Shaping a minibinder against a YfiR family protein

The surface our binder covers belongs to a YfiR family protein from Ideonella. It is built from the face of a helix, with strands, a loop and another helical stretch alongside. Every structure here comes from computation, and each change in binding is a prediction, not a measurement.

The target sequence, which may be a single domain of the protein, is: MSRLRILLTLAWLAWAPCPASAAPPAPVNEWSLKAAIAYNLLLFTQWPDEERWAPGAPLVWCVDPASPWWSALQGLQERPVRQARVAMRALSRPADTAACQVIQLDAGLRQASRQGAQLLIAEGREASAPWAVRLAVQGERVVFDIDLAGLRAGGLQISSKALRLAREVRE

Our starting binder, 69 residues long, is: SRLREVARRVKEALERGEATPELLEEFADALKEDGFPVSAEFLEQLSDEALRSFAEQFEVFYDDYGDDQ

Here is the predicted structure of the unmutated complex.
């Protein structure tokens, strides 16, 4: 009665699935919010001579396919930014970024530098590249910092509304 | 846009302490329709400060869609 029941009880425990605890934020949810904030920052950024772009002109967003940003940003393909449309472009080498309007500074592109009117987006505390916008996660918040010197160096302008929403703004 | 309108309603509800799970499901649905899938459960587990921050961001980012510079 005693030893056989103990063994059956242990077998039941070994087969029980772990109950799901109260759900922490899933990585997919956080990446969706980061992608949304990145896209919103494009909406608030103006490129020089943008008013002369043809309707439907590509706004080329360059991302290394080895970066988790690649899959996170795929839903933005063809998304409007004023008269332009987002065109996601897979690149791995900084030397190939001349045609980009936006460069995601990650994976092979981490060391890319501005080659013109380009928005350089970094992430995290370890971002050492010459970024204009840096995304970060602070607790459960997606926050961003803005480097105005970096924006001005590319001839980019950003809405004062984005400046008010930024965690930090550097001169 | 629908996302802007729902985000405004979320922000206003948080100011009154009246944000409901049903409203946060609307916010999650609006985000998903815009291509940014998040679960309502994720939004419900955010602090009020974090949730207000997200709602304000989407309200502000989309506020000027027809009035922009």
């Amino acid at each position: 009665m005693s030893r056989l029941r103990i063994l059956l009880t242990l077998a039941w425990l070994a087969w029980a699935p772990c109950p799901a605890s109260a759900a922490p934020p899933a990585p997919v949810n956080e990446w969706s919010l980061k992608a949304a904030i990145a896209y919103n920052l494009l909406l608030f950024t103006q490129w020089p001579d943008e008013e002369r772009w043809a309707p439907g002109a590509p706004l080329v967003w360059c991302v290394d396919p080895a970066s988790p940003w690649w899959s996170a940003l795929q839903g933005l393909q063809e998304r409007p930014v004023r008269q332009a449309r987002v065109a996601m472009r897979a690149l791995s080498r900084p030397a190939d970024t001349a045609a980009c309007q936006v460069i995601q500074l990650d994976a092979g592109l981490r060391q890319a530098s501005r080659q013109g009117a380009q928005l350089l987006i970094a992430e995290g505390r370890e971002a050492s590249a010459p970024w204009a916008v840096r995304l970060a996660v602070q607790g459960e918040r997606v926050v961003f910092d803005i480097d105005l010197a970096g924006l001005r160096a590319g001839g980019l302008q950003i809405s004062s509304k984005a400046l008010r929403l930024a965690r930090e703004v550097r001169e | 846009s629908r996302l802007r309108e729902v985000a405004r309603r979320v922000k206003e509800a948080l100011e009154r302490g009246e944000a409901t799970p049903e409203l946060l499901e609307e916010f999650a649905d609006a985000l998903k329709e815009d291509g940014f899938p998040v679960s309502a459960e994720f939004l419900e587990q955010l602090s009020d400060e974090a949730l207000r921050s997200f709602a304000e961001q989407f309200e502000v980012f989309y506020d000027d869609y027809g009035d922009d510079q």

Each design adds a mutation to the current lead and is compared with it. Mutations are always in the binder.

We begin with Phe61Lys, and predicted affinity falls sharply. Phe61, in the binder's fourth helix, lies against the target's Asn40, Leu41, Phe44, Phe144 and Leu165. With lysine, the complex cannot be modelled reliably. A charged side chain is probably a poor match for this largely hydrophobic pocket, so phenylalanine stays.

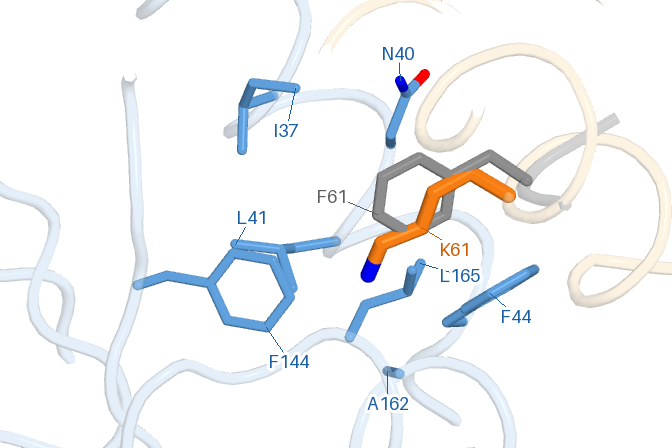
Phe61Lys, overlaid on the earlier pose near Asn40, Leu41, Phe44, Phe144 and Leu165, with the old side chain gray, the new one orange and target residues blue. Throughout, dashed lines are the polar contacts of just the one model drawn; a bond that most other predictions lack is treated as absent in the text.

Phe42Tyr, in the third helix, is predicted to be beneficial. Phenylalanine touches the target's Asn29 and Leu33, while tyrosine keeps only Asn29. The hydroxyl may suit this polar edge of the site, though the contacts alone do not explain the gain. This becomes the current lead.

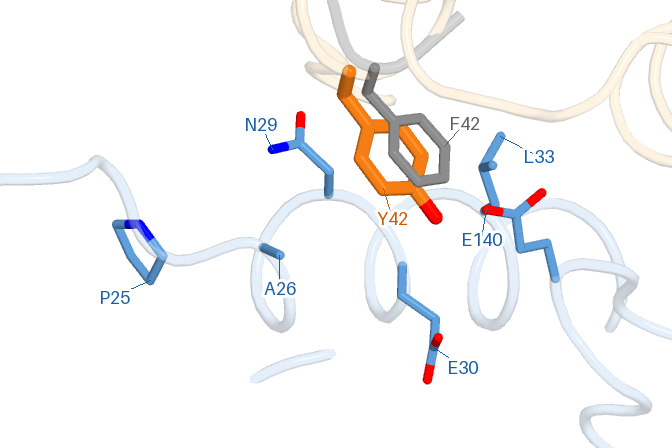
Phe42Tyr with the target's Ala26, Asn29, Glu30 and Leu33.

With Val38Ile, predicted affinity falls. This loop valine rests on the target's Asn29 and Leu33; isoleucine reaches Ser32 and Leu33 instead. The binder's Val60 picks up Phe44, but its Pro37 loses a backbone hydrogen bond to Ser32, and its Phe54 leaves Arg141 and Val142. The extra bulk seems to unseat the binder, and we keep valine.

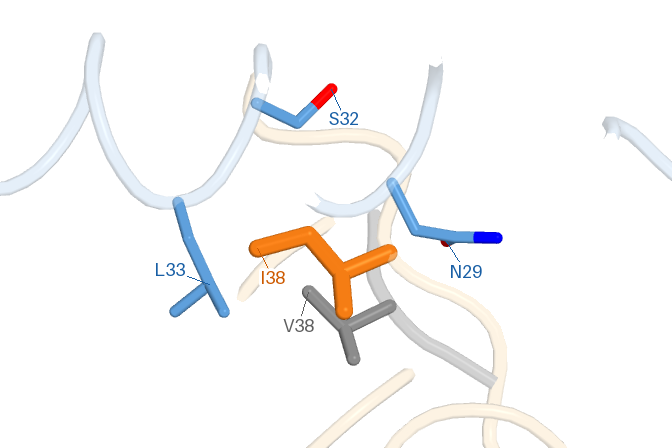
Val38Ile beside the target's Asn29, Ser32 and Leu33.

Asp63Glu is predicted to be neutral. Just past the fourth helix, either acid forms a salt bridge with the target's Lys161, so the longer side chain offers nothing evident. The current lead stands.

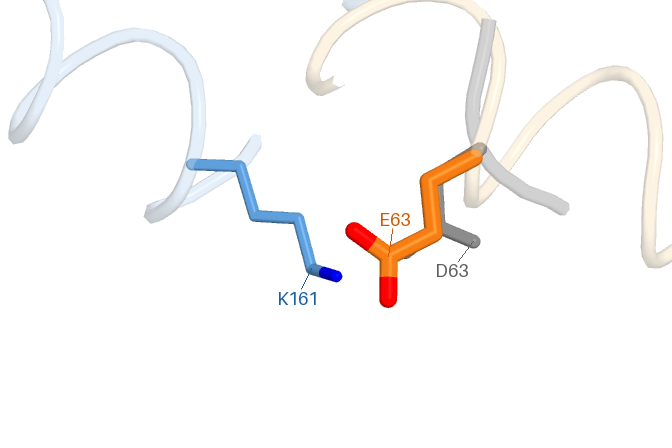
Asp63Glu and the target's Lys161.

Leu46Pro lowers predicted affinity. This loop leucine leans on the target's Glu140, which proline only grazes. The binder's Ser47 and Ala50 lose their interactions with Glu140 too, and its Gln57 loses a hydrogen bond to Val142. Proline's constrained backbone probably distorts the loop. Gains elsewhere, including a salt bridge from the binder's Asp34 to Arg79, do not compensate, and leucine stays.

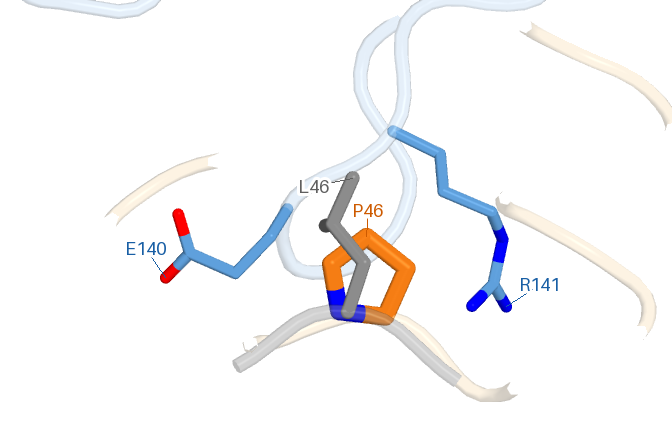
Leu46Pro near the target's Glu140 and Arg141, with the old binder overlaid on the new pose.

Val38Leu is predicted to be strongly deleterious. Valine's fit against the target's Asn29 and Leu33 gives way to a complex with no dependable arrangement. Together with the isoleucine result, this suggests a space too tight for anything larger than valine, which we retain.

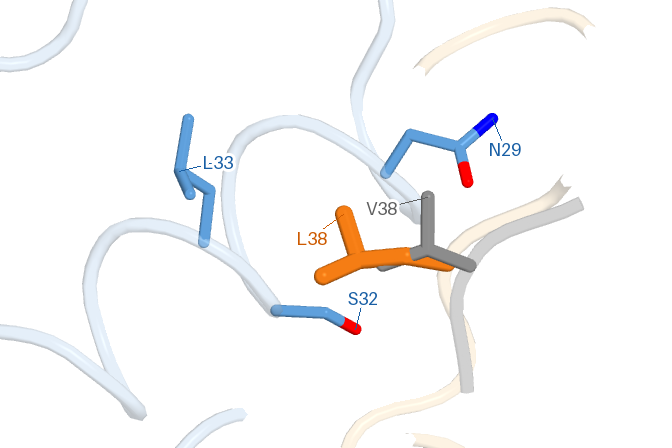
Val38Leu with the target's Asn29, Ser32 and Leu33.

Next comes Phe36Ile, and predicted affinity rises. This loop phenylalanine spreads across the target's Ala35, Ala36, Tyr39, Leu76 and Arg79. Isoleucine touches only Ser32 and Ala36, but the binder's neighbouring Pro37 now nestles against Ser32 as well, although its Phe54 leaves Arg141. A compact side chain may let the loop sit closer to the target helix. We carry it forward.

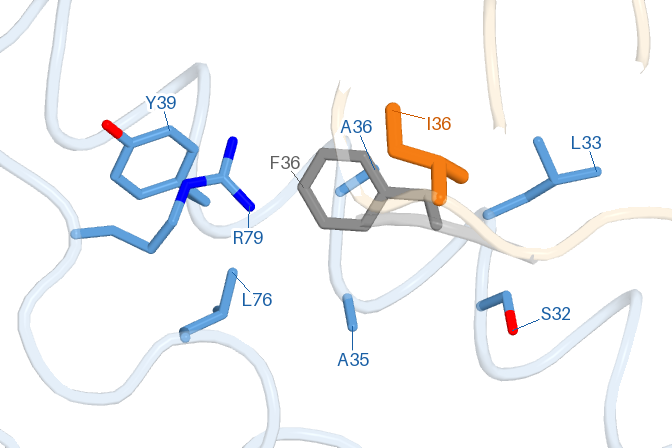
Phe36Ile among the target's Ser32, Ala35, Ala36, Tyr39, Leu76 and Arg79.

At the same position, Ile36His is predicted to be deleterious. Histidine keeps the target's Ala36, but neither it nor the binder's Pro37 rests against Ser32. Like phenylalanine, it is a flat ring, and perhaps cannot tuck in as a branched aliphatic group does. Isoleucine remains.

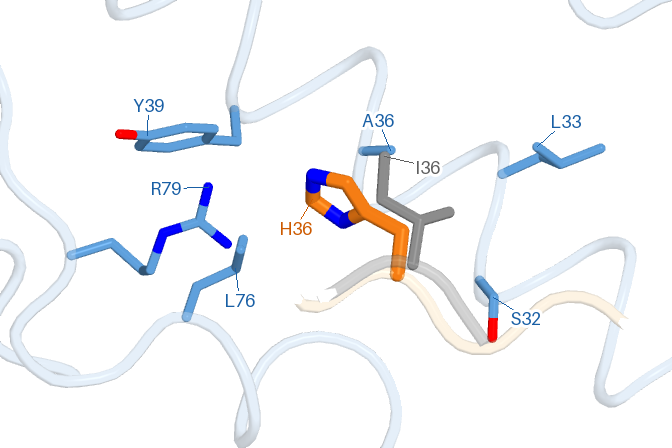
Ile36His near the target's Ser32, Leu33 and Ala36.

For Ser47Gly, predicted affinity drops steeply. This loop serine hydrogen bonds to the target's Glu140 through both backbone and side chain, and glycine keeps only the backbone bond. Losing the hydroxyl, perhaps along with some loop rigidity, is the likely cost. We keep serine.

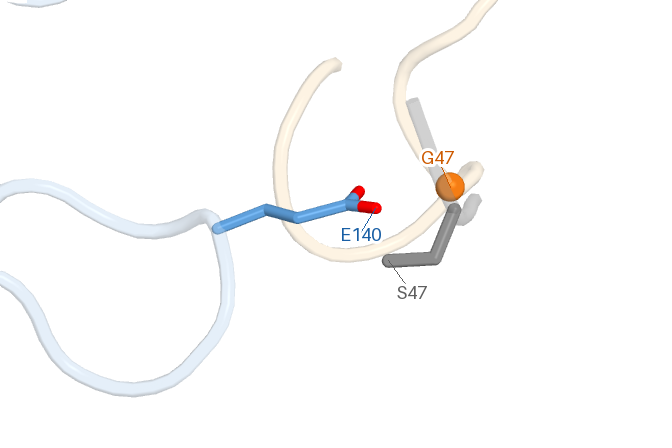
Ser47Gly and the target's Glu140.

Gly35Trp brings a large fall in predicted affinity. The loop glycine hardly reaches the target's Arg79. Tryptophan does lie against it, but the binder's Pro37 loses its backbone hydrogen bond to Ser32. The loop may need a shape that glycine adopts more easily, and the mutation is dropped.

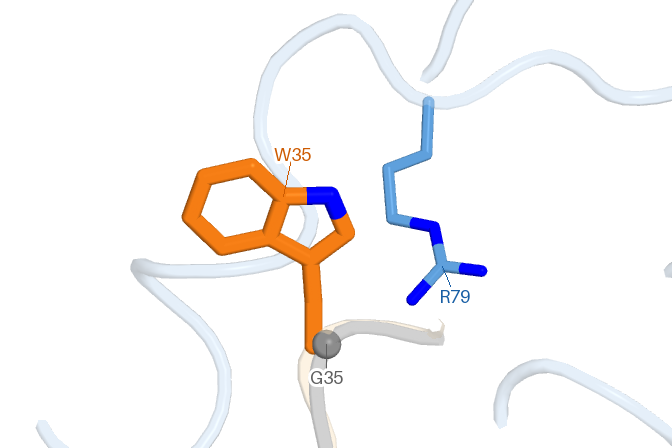
Gly35Trp beside the target's Arg79.

Ser47Met is predicted to be highly deleterious. Where serine bonds to the target's Glu140, methionine yields no trustworthy model of the complex. Like glycine, it has no hydroxyl to offer the carboxylate, and its bulk may add to the problem. Serine stays.

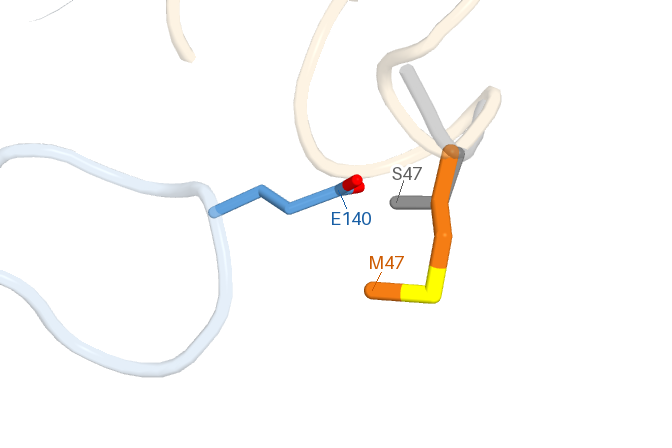
Ser47Met, overlaid on the earlier pose, with the target's Glu140.

With Asp63Asn, predicted affinity falls. Asparagine is about the size of aspartate but uncharged, and the salt bridge with the target's Lys161 fades to a marginal contact. Since glutamate is tolerated, charge appears to be what matters. The current lead keeps aspartate.

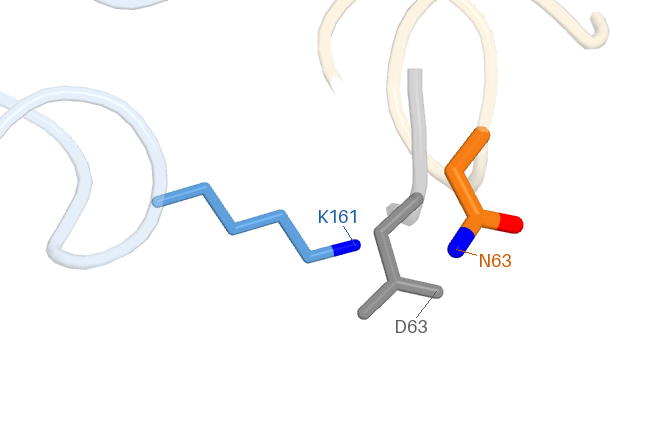
Asp63Asn and the target's Lys161.

Phe54Trp, in the fourth helix, sharply lowers predicted affinity. Both rings touch the target's Leu33, Ile37 and Val142, and the binder's Tyr62 even gains contact with Asn40. The contacts do not explain this result, though the larger ring may crowd the space. Phenylalanine is retained.

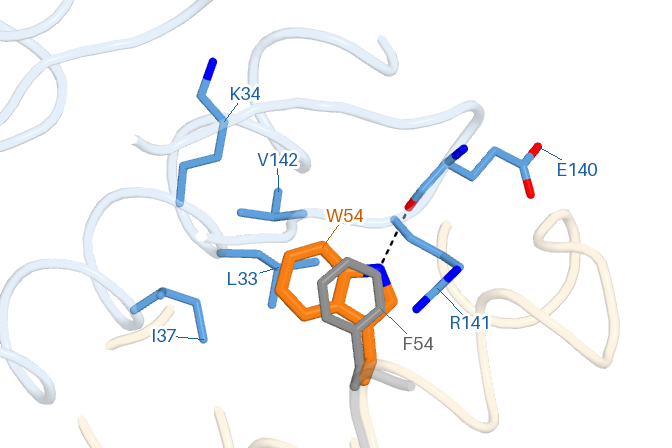
Phe54Trp among the target's Leu33, Ile37 and Val142.

A turn further along that helix, Gln57Leu raises predicted affinity. Glutamine hydrogen bonds to the backbone of the target's Val142, whereas leucine settles against Ile37 and Leu165. The binder's Phe61 gives up Leu41 and Phe144, yet a nonpolar side chain in these greasy surroundings seems worth the trade. This is now the current lead.

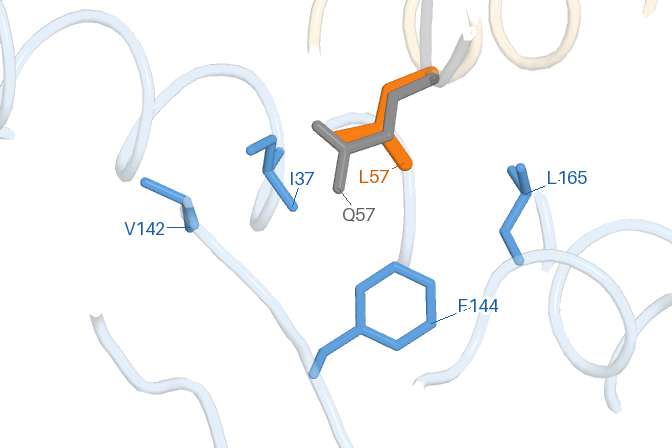
Gln57Leu with the target's Ile37, Val142, Phe144 and Leu165.

On this background we return to Ile36His, and predicted affinity falls again. Histidine still meets the target's Ala36, while it and the binder's Pro37 lose their close fit to Ser32. The repeat supports the idea that this fit matters, and isoleucine stays.

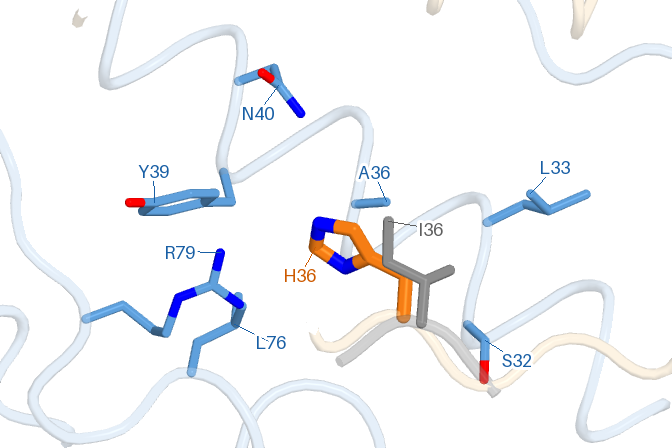
Ile36His near the target's Ser32, Ala36 and Tyr39.

Glu41Pro leaves predicted affinity essentially unchanged. Neither residue, here in the third helix, makes lasting contact with the target, which probably explains the tolerance. The binder's Phe54 regains Arg141 without evident benefit, and we keep glutamate.

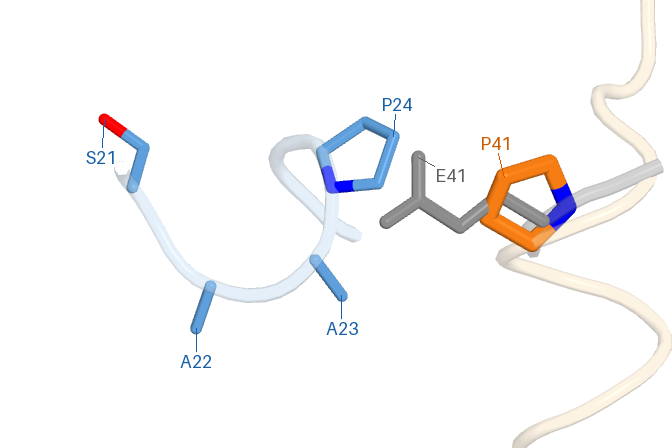
Glu41Pro with the target's Ser21, Ala22, Ala23 and Pro24.

Asp63Glu, now in the presence of Ile36 and Leu57, is predicted to be neutral. The salt bridge moves from the target's Lys161 to Arg164, apparently an even exchange between basic partners. The current lead does not change.

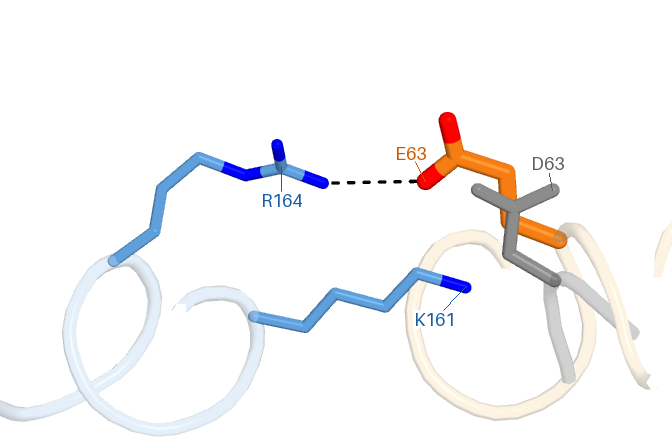
Asp63Glu with the target's Lys161 and Arg164.

Ser53His, in the fourth helix, is predicted to be beneficial. Serine touches the target's Arg141; histidine keeps that contact and adds a hydrogen bond to the backbone of Val142, the partner given up with Gln57Leu. The binder's Tyr42 also gains Ala26, and its Phe54 gains Arg141. Histidine's longer reach to the strand plausibly accounts for the rise, and we adopt it.

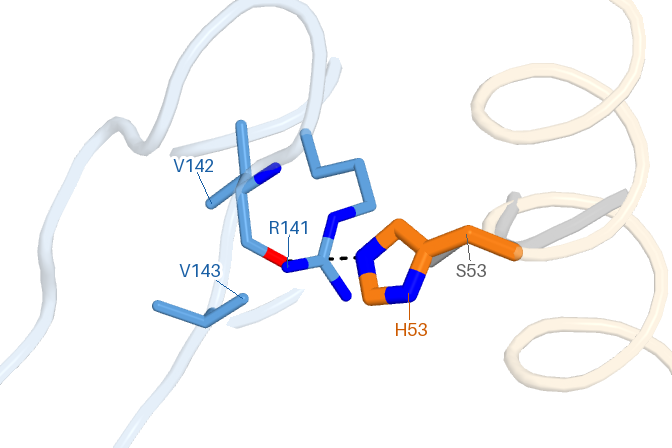
Ser53His beside the target's Arg141, Val142 and Val143.

With His53 in place, Asp63Glu makes no appreciable difference to predicted affinity. Aspartate's salt bridge with the target's Lys161 becomes only a glancing contact for glutamate. A negative charge near this basic patch may therefore count for more than any particular pairing. Aspartate stays.

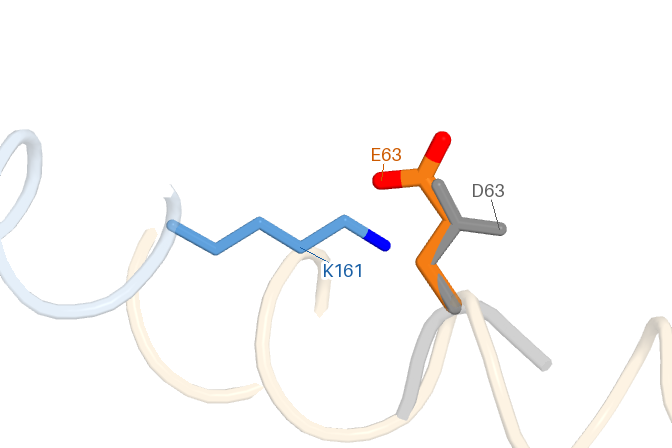
Asp63Glu next to the target's Lys161.

The best design overall is Phe36Ile + Phe42Tyr + Ser53His + Gln57Leu. Its predicted affinity is far above that of the starting binder, and its interface is modelled with confidence.

Its sequence is: SRLREVARRVKEALERGEATPELLEEFADALKEDGIPVSAEYLEQLSDEALRHFAELFEVFYDDYGDDQ

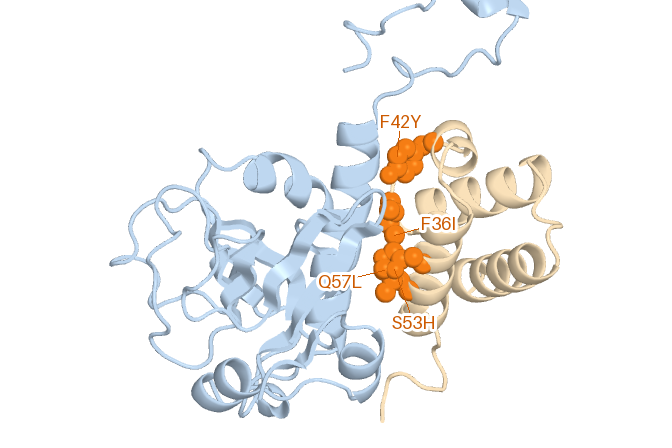
The final complex, with the target pale blue, the binder pale orange and the side chains that differ from the start as orange spheres.

So what does this target want from a binder? The predictions favor a hydrophobic face on the fourth helix, covering the target's Leu33, Ile37, Phe44, Val142 and Leu165. That means phenylalanine at binder positions 54 and 61 and leucine at 57, and it means avoiding tryptophan at 54 or lysine at 61.

Along the target's Asn29, Ser32 and Ala36, the predictions favor a compact, close-fitting binder loop: glycine at 35, isoleucine rather than a ring at 36, and valine rather than a larger residue at 38, with the Pro37 backbone bonded to Ser32. Tyrosine is preferred to phenylalanine nearby at 42.

Around the rim, they favor well-placed polar groups: the binder's Ser47 hydroxyl on Glu140, supported by leucine rather than proline at 46, its His53 reaching the Val142 backbone, and either acid at 63 near Lys161. Extra bulk in the snug positions, and the loss of that hydroxyl or that negative charge, are the changes the predictions warn against.